Q: What surface of the target does this binder cover?

A: A largely helical patch on recombinase RecA from Capnocytophaga, possibly a single domain of the protein. The binder, an antibody Fv, lies along the helix near the end of the target sequence and reaches the neighbouring loops.

Q: Here are the sequences, each numbered sequentially along its chain rather than by an antibody scheme.

Target: MSFTTQQRKELTALKGIGDVFVTRLEQMGLDSVDKLAEASVDFILSAGAAITKSTCYKNSPQARKAAEEAIYWATEKLKKENVT

Starting heavy and light chains: VH: QVQLVESGGGVVRPGRSLRLSCAASGFDFDHYSMNWVRQAPGKGLEWVAYIYESGDWTYYRDSVKGRFTISRDDSKNTLYLQMNSLRTEDTAVYYCAREERLSNSRDVFTHGMYVWGLGTTVTVSS VL: DIVMTQSPLSLSVTPGEPASISCRSSQSLLLVRGLSYLDWYLQKPGHSPQLLIYLASNRLSGVPDRFSGSGSGTEYTLKISRVEAEDVGVYYCMQDRRYPITFGQGTKLEIK

A model of the two together, with the target as the first chain:
């Protein structure tokens, strides 16, 4: 499963989130609004570090901020819209 | 430091329009969803409208749909409420409020409205 | 729409005594991770509302520890262990689980 075209467009419009980051979310199994909303920042950073083979990634303020924005987006989608 | 200041309230007759502004300072305005909340004299709090941080989503209470428009200008750090076809039941103090985000290493989730303006008064009377 | 019902609507308390305010929702306020999207606000006379408790039970930084929130699903309670003069005002519960966002009617707290 993967994010819809519209969902991907919405995510990449957020500050600090590009196509590479959204692809990374899908690679770590966070490929739907429901799954992303349930994720922790620590999981995203750890899984992202593994995928990028970069120990610096999990300490990156930019990566933390992007993870926080993505989780917030997903929570607001579930909270305000019936997303399945 | 973190501050919201409303303006644009006034006394108008029914059927007229007003535009409220909410000037934001001390934080990254474009990272926050925003609300308008009103309070009629001697009454409780009533949510009016919401705008998502990107501006892509807006929601309205049913009684103002089609008459009010919430918008934001991130280059000016300003939230707006365009109020058309005003009615006497729209008489209230109007607050802007920032939707807060709780962020920690385990979870990111929204919580209530921590930052509020002082309000601007709208009176609609004939 | 989710209807929020507060009880009591008015409360008169002797300083130093406890107070308890209940809030019921017409639908569950649960969403992700079993979190309840219910907040408590205080509006002191002549002031803007101020957030006290978010997500049912989390006290905002700077709010005295005599305030506590509890409940889940459709039933919530705000407790003040020892009421002080500065606690006077109107208390509102609010849900932001679904739009429209809705408030309870308010509970006016007064000192006897």
């Amino acid at each position: 499963m993967s994010f819809t075209t519209q969902q991907r467009k919405e995510l990449t419009a957020l500050k600090g989130i590009g196509d590479v980051f959204v692809t990374r979310l899908e690679q770590m199994g966070l490929d739907s609004v429901d799954k992303l909303a349930e994720a922790s920042v620590d999981f995203i950073l750890s899984a992202g570090a593994a995928i990028t083979k970069s120990t610096c990634y999990k300490n990156s303020p930019q990566a933390r901020k992007a993870a926080e924005e993505a989780i917030y987006w997903a929570t607001e989608k579930l909270k305000k819209e019936n997303v399945t | 430091q973190v501050q919201l200041v409303e303006s644009g309230g006034g006394v108008v007759r029914p059927g007229r329009s007003l535009r409220l502004s909410c000037a934001a300072s001390g934080f990254d305005f474009d990272h926050y969803s925003m609300n308008w909340v009103r309070q009629a004299p001697g009454k409780g709090l009533e949510w009016v409208a919401y705008i998502y941080e990107s501006g892509d989503w807006t929601y309205y209470r049913d009684s103002v749909k089609g008459r009010f428009t919430i918008s934001r200008d991130d280059s000016k750090n300003t939230l707006y409420l365009q109020m058309n076809s005003l009615r006497t039941e729209d008489t209230a103090v109007y607050y802007c409020a920032r939707e807060e985000r709780l962020s920690n290493s385990r979870d990111v989730f929204t919580h209530g409205m921590y930052v509020w303006g002082l309000g601007t008064t709208v009176t609609v009377s004939s | 729409d989710i209807v929020m019902t507060q009880s009591p609507l008015s409360l008169s308390v002797t300083p130093g005594e406890p107070a308890s305010i209940s809030c019921r929702s017409s639908q569950s306020l649960l969403l992700v991770r079993g979190l309840s999207y219910l907040d408590w606000y205080l509006q002191k006379p002549g002031h803007s509302p101020q957030l006290l408790i978010y997500l049912a039970s989390n006290r905002l930084s700077g709010v005295p520890d005599r305030f506590s929130g509890s409940g889940s699903g459709t039933e919530y309670t705000l407790k003040i262990s020892r009421v002080e003069a500065e606690d006077v005002g109107v208390y509102y519960c609010m849900q932001d689980r679904r739009y429209p966002i809705t408030f309870g009617q308010g509970t006016k707290l007064e000192i006897k």

How should I read the results?

A: All structures and outcomes here are model predictions, so experiments might show something different. Each round edits the incumbent, the best design so far, and is compared with it.

Q: The first round changes heavy W to R at position 57, R to V at 101 and S to N at 103. What's the likely effect?

A: Likely a large loss in binding, so the incumbent stays. Heavy W57 rests against target W73 and K77, while heavy R101 forms a salt bridge with target E69 and leans on Y72. Heavy S103 only grazes the target. The variant has no reliable pose, but giving up both an aromatic contact and a charge pair is a plausible cause.

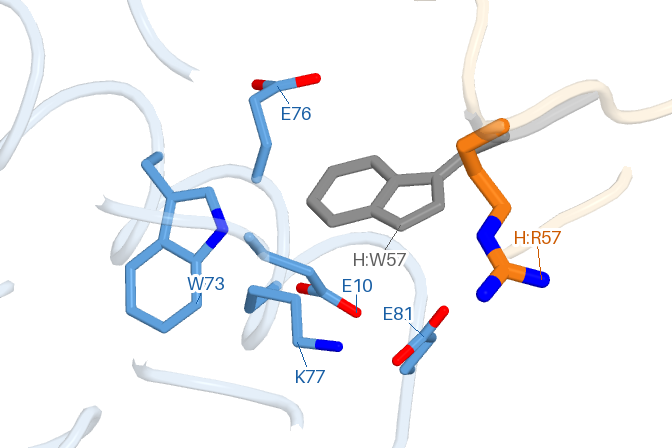
Heavy W to R at position 57, overlaid on the incumbent's pose, with the old side chain gray, the new one orange and target residues including W73 and K77 blue. In every panel, a dashed line is a polar contact in that particular model; a bond that most other predictions lack is treated as absent in the text.

Q: What are heavy D to S at position 28, heavy E to D at 99 and light R to H at 97 likely to do to binding?

A: Likely diminish it, and they are dropped. Heavy E99 has a salt bridge to target K79. The shorter aspartate hydrogen-bonds to target Y72 instead, yet remains near the negative E76. It may keep the repulsion while losing the attraction. The other two positions make little or no contact.

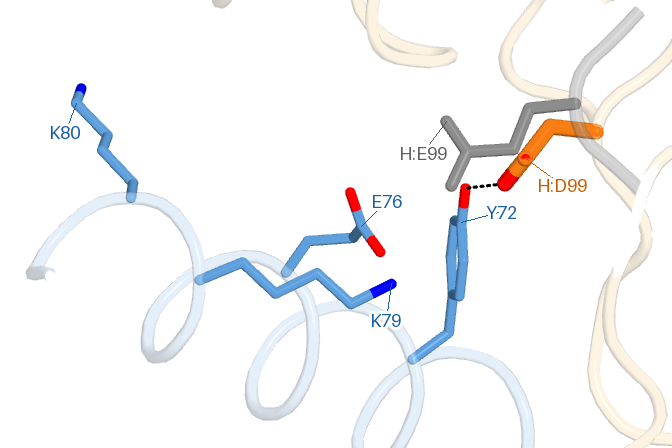
Heavy E to D at position 99, with target Y72, E76 and K79.

Q: How would heavy Y to F at position 52, N to D at 104 and V to Q at 108 change the interaction?

A: They likely wouldn't change it, so the incumbent stands. Heavy F52 retains the contacts with target L14, Y72 and E76 and adds W73, suggesting the hydroxyl is dispensable. Heavy 104 loses only glancing contacts, and heavy 108 has no stable partner either way.

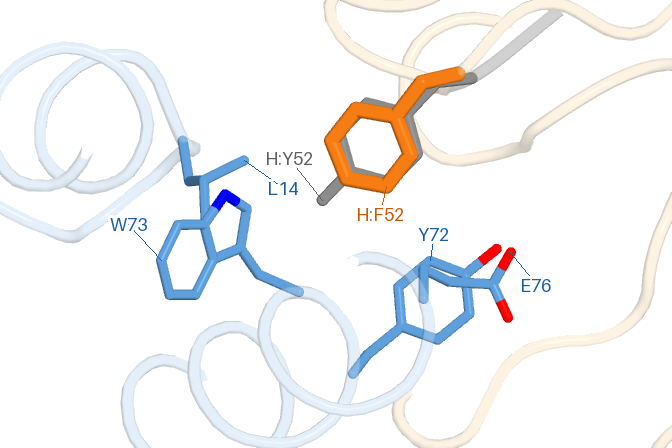
Heavy Y to F at position 52, among target L14, Y72, W73 and E76.

Q: Is the binder improved by heavy Y to I at position 52, heavy W to Y at 57 and light Y to P at 99?

A: It appears not; predicted binding worsens sharply, and the edits are discarded. They replace rings that lie against the target: heavy Y52 on L14, Y72 and E76, heavy W57 on W73 and K77, and light Y99 on K80. Proline also constrains the backbone. With no trustworthy pose for the variant, the blame can't be divided.

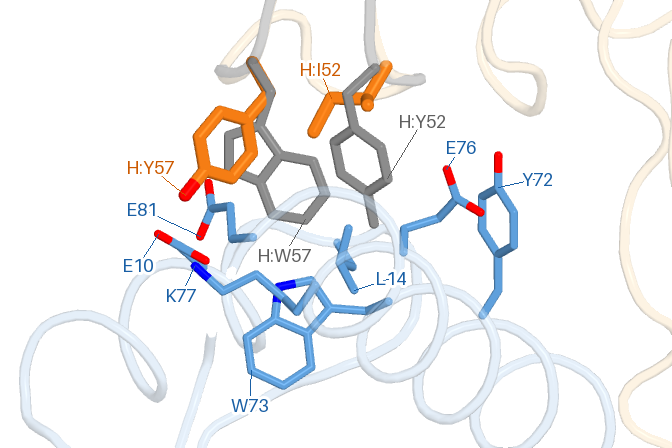
Heavy W to Y at position 57 and Y to I at 52, overlaid on the incumbent's pose near target L14, Y72, W73 and K77.

Q: Could light R to T at position 33 and R to K at 98 weaken the interaction?

A: Yes, they likely weaken it, so neither is kept. Light R33 hydrogen-bonds to the target backbone at E38 and A39, whereas threonine merely sits against A37 and E38. Light 98 likewise trades a hydrogen bond to target N82 for simple contact. Losing those bonds probably accounts for the drop.

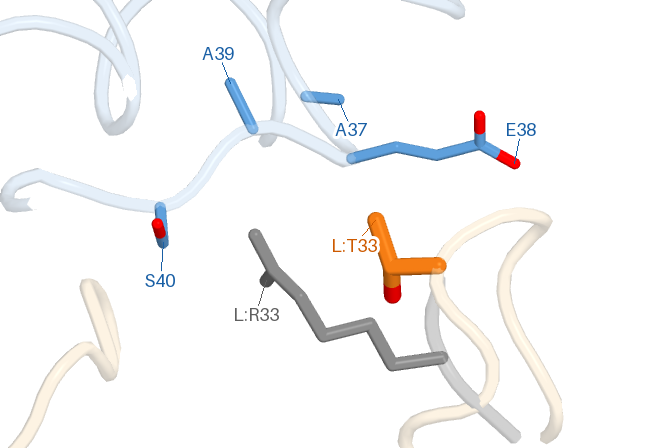
Light R to T at position 33, beside target A37, E38 and A39.

Q: What's the likely effect of heavy H to D at position 31 with light Y to R at 99?

A: Likely a gain in binding, making this the incumbent. Where light Y99 leans on target K80, arginine forms a salt bridge with E76 and lies along K79, bonding backbone to backbone. That seems to outweigh having two positive charges close together. Heavy D31 has no stable contact in this pose, where histidine skims target K15, K65 and E69. Heavy S103 and V108 also settle against the helix, so the credit isn't isolated.

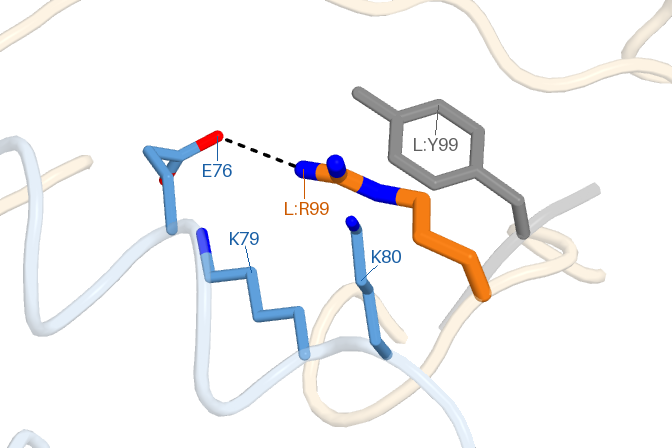
Light Y to R at position 99, with target E76, K79 and K80.

Q: What are heavy Y to F at position 52, heavy H to Y at 111 and light L to F at 31 likely to do to binding?

A: Likely enhance it, and all three carry forward. Light F31 keeps leucine's contacts with target L78 and K79 and extends to T75, so the larger ring may cover the helix better. Heavy 52 keeps the same partners, and heavy 111 has no steady ones. The gain comes despite heavy S105 losing a backbone hydrogen bond to target D42.

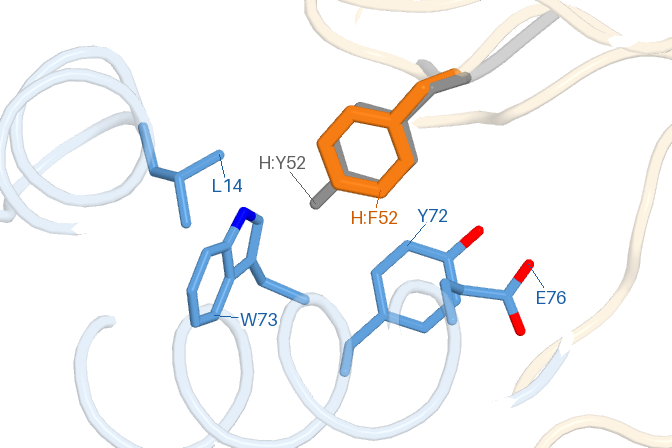
Heavy Y to F at position 52, against target L14, Y72, W73 and E76.

Q: How would light R to Q at position 98 and R to Y at 99 change the interaction?

A: They would be expected to weaken it greatly, so the incumbent holds. Light R98 only brushes the target, but replacing light R99 removes the salt bridge to target E76. That may contribute, though the variant can't be placed reliably enough to tell.

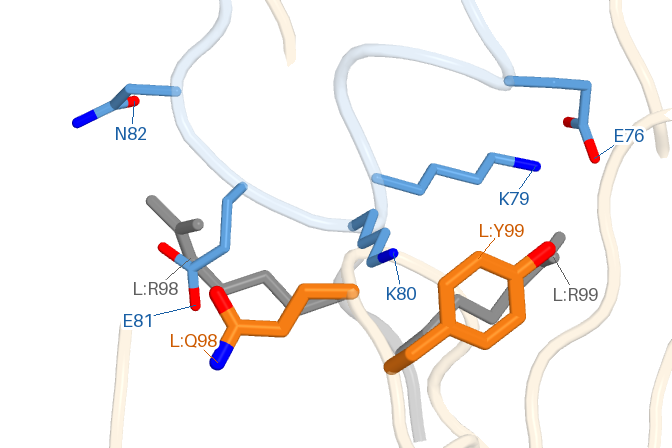
Light R to Q at position 98 and R to Y at 99, overlaid on the incumbent's pose near target E76, K79 and E81.

Q: Is the binder improved by heavy D to S at position 56, W to M at 57 and F to I at 109?

A: It appears so in the predictions, and this becomes the incumbent. Heavy S56 settles against target E10, which aspartate hardly reaches, perhaps because the acids repel. Flexible heavy M57 touches target W73 as well as E76 and K77. Heavy 109 has no stable contact before or after. Elsewhere, heavy S105 regains its bond to target D42, while heavy E99 loses its salt bridge to K79.

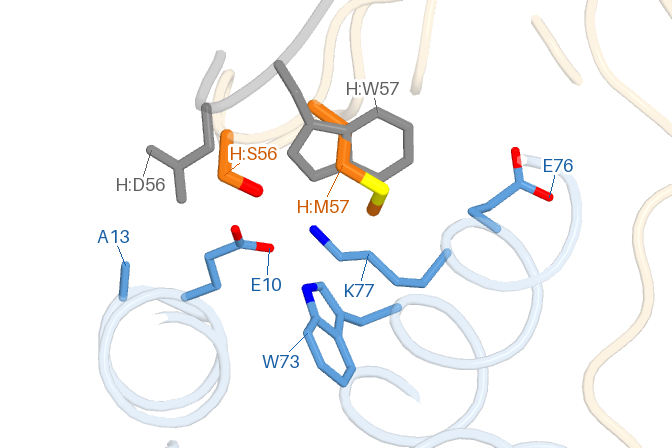
Heavy D to S at position 56 and W to M at 57, with target E10, W73, E76 and K77.

Q: Could heavy E to Y at position 53 and V to Q at 108 weaken the interaction?

A: Unlikely; it should stay similar, and the incumbent remains. Heavy Y53 replaces a like-charge pairing with target E69 by a hydrogen bond. It also reaches target L14, but heavy F52 loses that contact, so the effects may cancel. Heavy Q108 covers target E68, I71 and Y72 just as valine does.

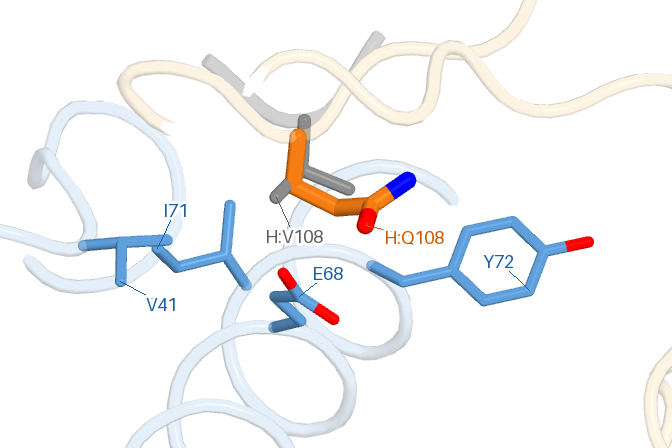
Heavy V to Q at position 108, beside target E68, I71 and Y72.

Q: What's the likely effect of heavy Y to V at position 50, F to I at 52 and N to R at 104?

A: Likely a large loss in binding, so none is retained. Valine cannot make heavy Y50's hydrogen bond to target E76. Heavy I52 still meets target Y72 and E76 but loses L14 and W73, while heavy 104 stays peripheral. The smaller, branched side chains probably can't span what the rings cover.

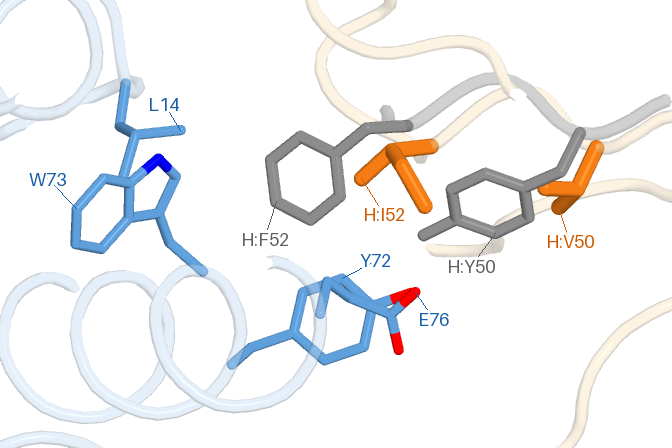
Heavy Y to V at position 50 and F to I at 52, with target L14, Y72, W73 and E76.

Q: What are heavy E to Y at position 53, light R to Q at 98 and light R to Y at 99 likely to do to binding?

A: Likely nothing, leaving the incumbent in place. Light Y99 hydrogen-bonds to target E76 in place of the salt bridge and preserves the backbone bond to K79. Light Q98 lets go of target E81, while heavy Y53 bonds to E69 and reaches L14 and K15. The same light edits fare badly in round eight, so their cost seems to depend on the heavy chain around them.

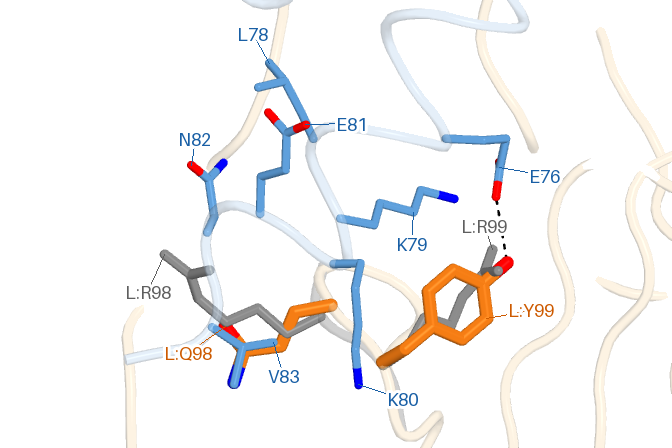
Light R to Q at position 98 and R to Y at 99, near target E76, K79, E81 and N82.

Q: How would heavy D to S at position 31, light D to R at 96 and light R to Y at 97 change the interaction?

A: They would likely weaken it, and are set aside. In this incumbent heavy D31 forms salt bridges with target K15 and K65; serine manages only a hydrogen bond to K15. Light R96 puts a positive charge beside target K79, where aspartate forms a salt bridge. Light 97 stays marginal. Poorer pairing with the lysines is the probable cause.

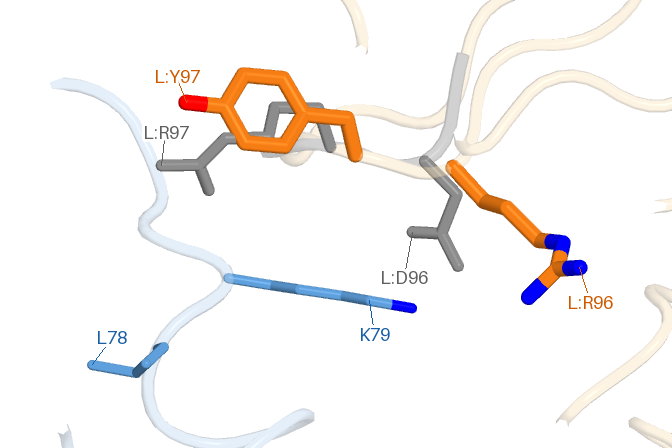
Light D to R at position 96 and R to Y at 97, beside target L78 and K79.

Q: Is the binder improved by heavy S to W at position 54, E to I at 99 and R to F at 106?

A: It appears not; computed binding worsens, so the incumbent stays. Heavy I99 removes an acid near target E76 but also the hydrogen bond to Y72, hinting that this spot prefers a polar group. Heavy 54 goes from grazing target L14 to resting on K15, and heavy 106 only skims the target either way.

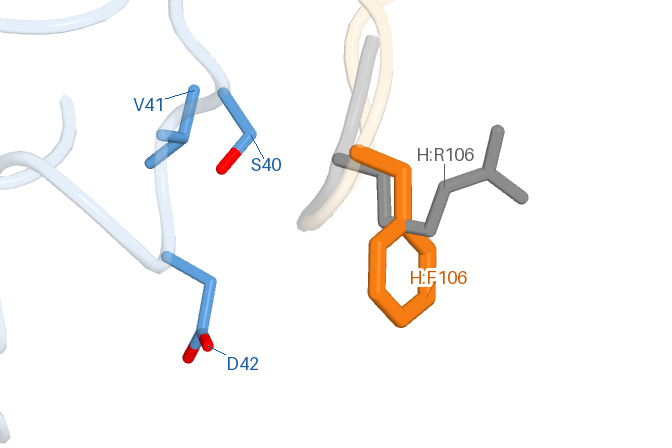
Heavy R to F at position 106, near target S40, V41 and D42.

Q: Could heavy F to M at position 52, light F to T at 31 and light R to Y at 98 weaken the interaction?

A: Yes, they likely weaken it, and aren't adopted. Heavy M52 loses target L14, and the small light T31 gives up the ring's hold on T75, L78 and K79. Light 98 shifts from target E81 to V83. Reduced nonpolar contact on both chains is a reasonable explanation.

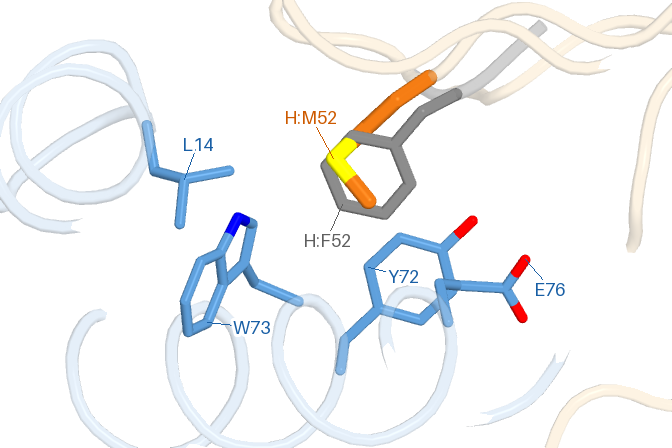
Heavy F to M at position 52, among target L14, Y72, W73 and E76.

Q: What's the likely effect of heavy S to E at position 33, E to R at 53 and S to N at 54?

A: Likely a loss in binding, so the incumbent is unchanged. The local contacts don't explain it: heavy R53 gains a salt bridge to target E69, heavy E33 keeps the hydrogen bond to Y72, and heavy 54 remains marginal. The cost may lie elsewhere, as heavy S103 and S105 lose their contacts with target E68 and D42.

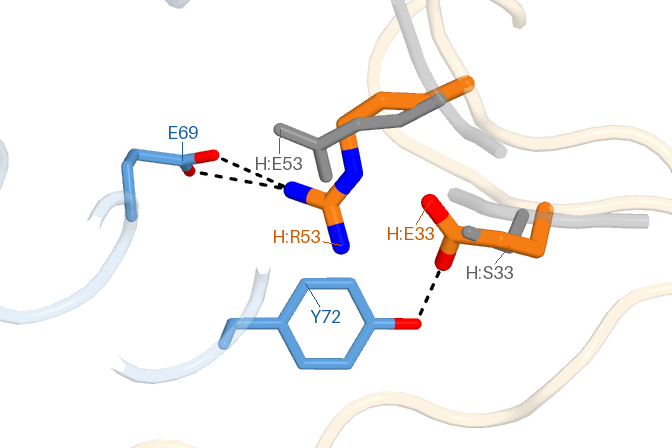
Heavy S to E at position 33 and E to R at 53, with target E69 and Y72.

Q: Which design is best overall?

A: The incumbent from round nine, predicted to bind far better than the start. It combines the edits of rounds six, seven and nine: heavy D31, F52, S56, M57, I109 and Y111, plus light F31 and R99.

Final design: VH: QVQLVESGGGVVRPGRSLRLSCAASGFDFDDYSMNWVRQAPGKGLEWVAYIFESGSMTYYRDSVKGRFTISRDDSKNTLYLQMNSLRTEDTAVYYCAREERLSNSRDVITYGMYVWGLGTTVTVSS VL: DIVMTQSPLSLSVTPGEPASISCRSSQSLLFVRGLSYLDWYLQKPGHSPQLLIYLASNRLSGVPDRFSGSGSGTEYTLKISRVEAEDVGVYYCMQDRRRPITFGQGTKLEIK

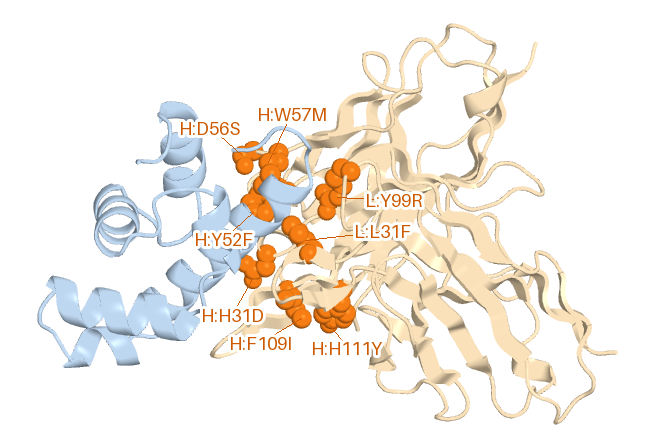
The final complex, with the target pale blue, the binder pale orange and side chains that differ from the start as orange spheres.

Q: What does this target want from a binder?

A: The predictions favor nonpolar cover along the target helix from Y72 to K79, with aromatic rings at heavy 52 and light 31, and methionine fitting at heavy 57. Around that, they favor acids at heavy 30, heavy 31 and light 96 facing target lysines, and arginine at heavy 101 facing target E69. Target E76 takes polar partners in heavy Y50 and light R99, though tyrosine serves at light 99 in one setting. At the edges, light R33 bonds to the target backbone and a small, neutral heavy S56 sits by target E10.

They disfavor replacing those rings with nonaromatic side chains, shortening light R33, reversing the charge at light 96 and replacing heavy E99. Removing the apparent repulsion at heavy 53 brings no net gain in any combination tried. Since every round bundles edits, these preferences are inferences about individual positions.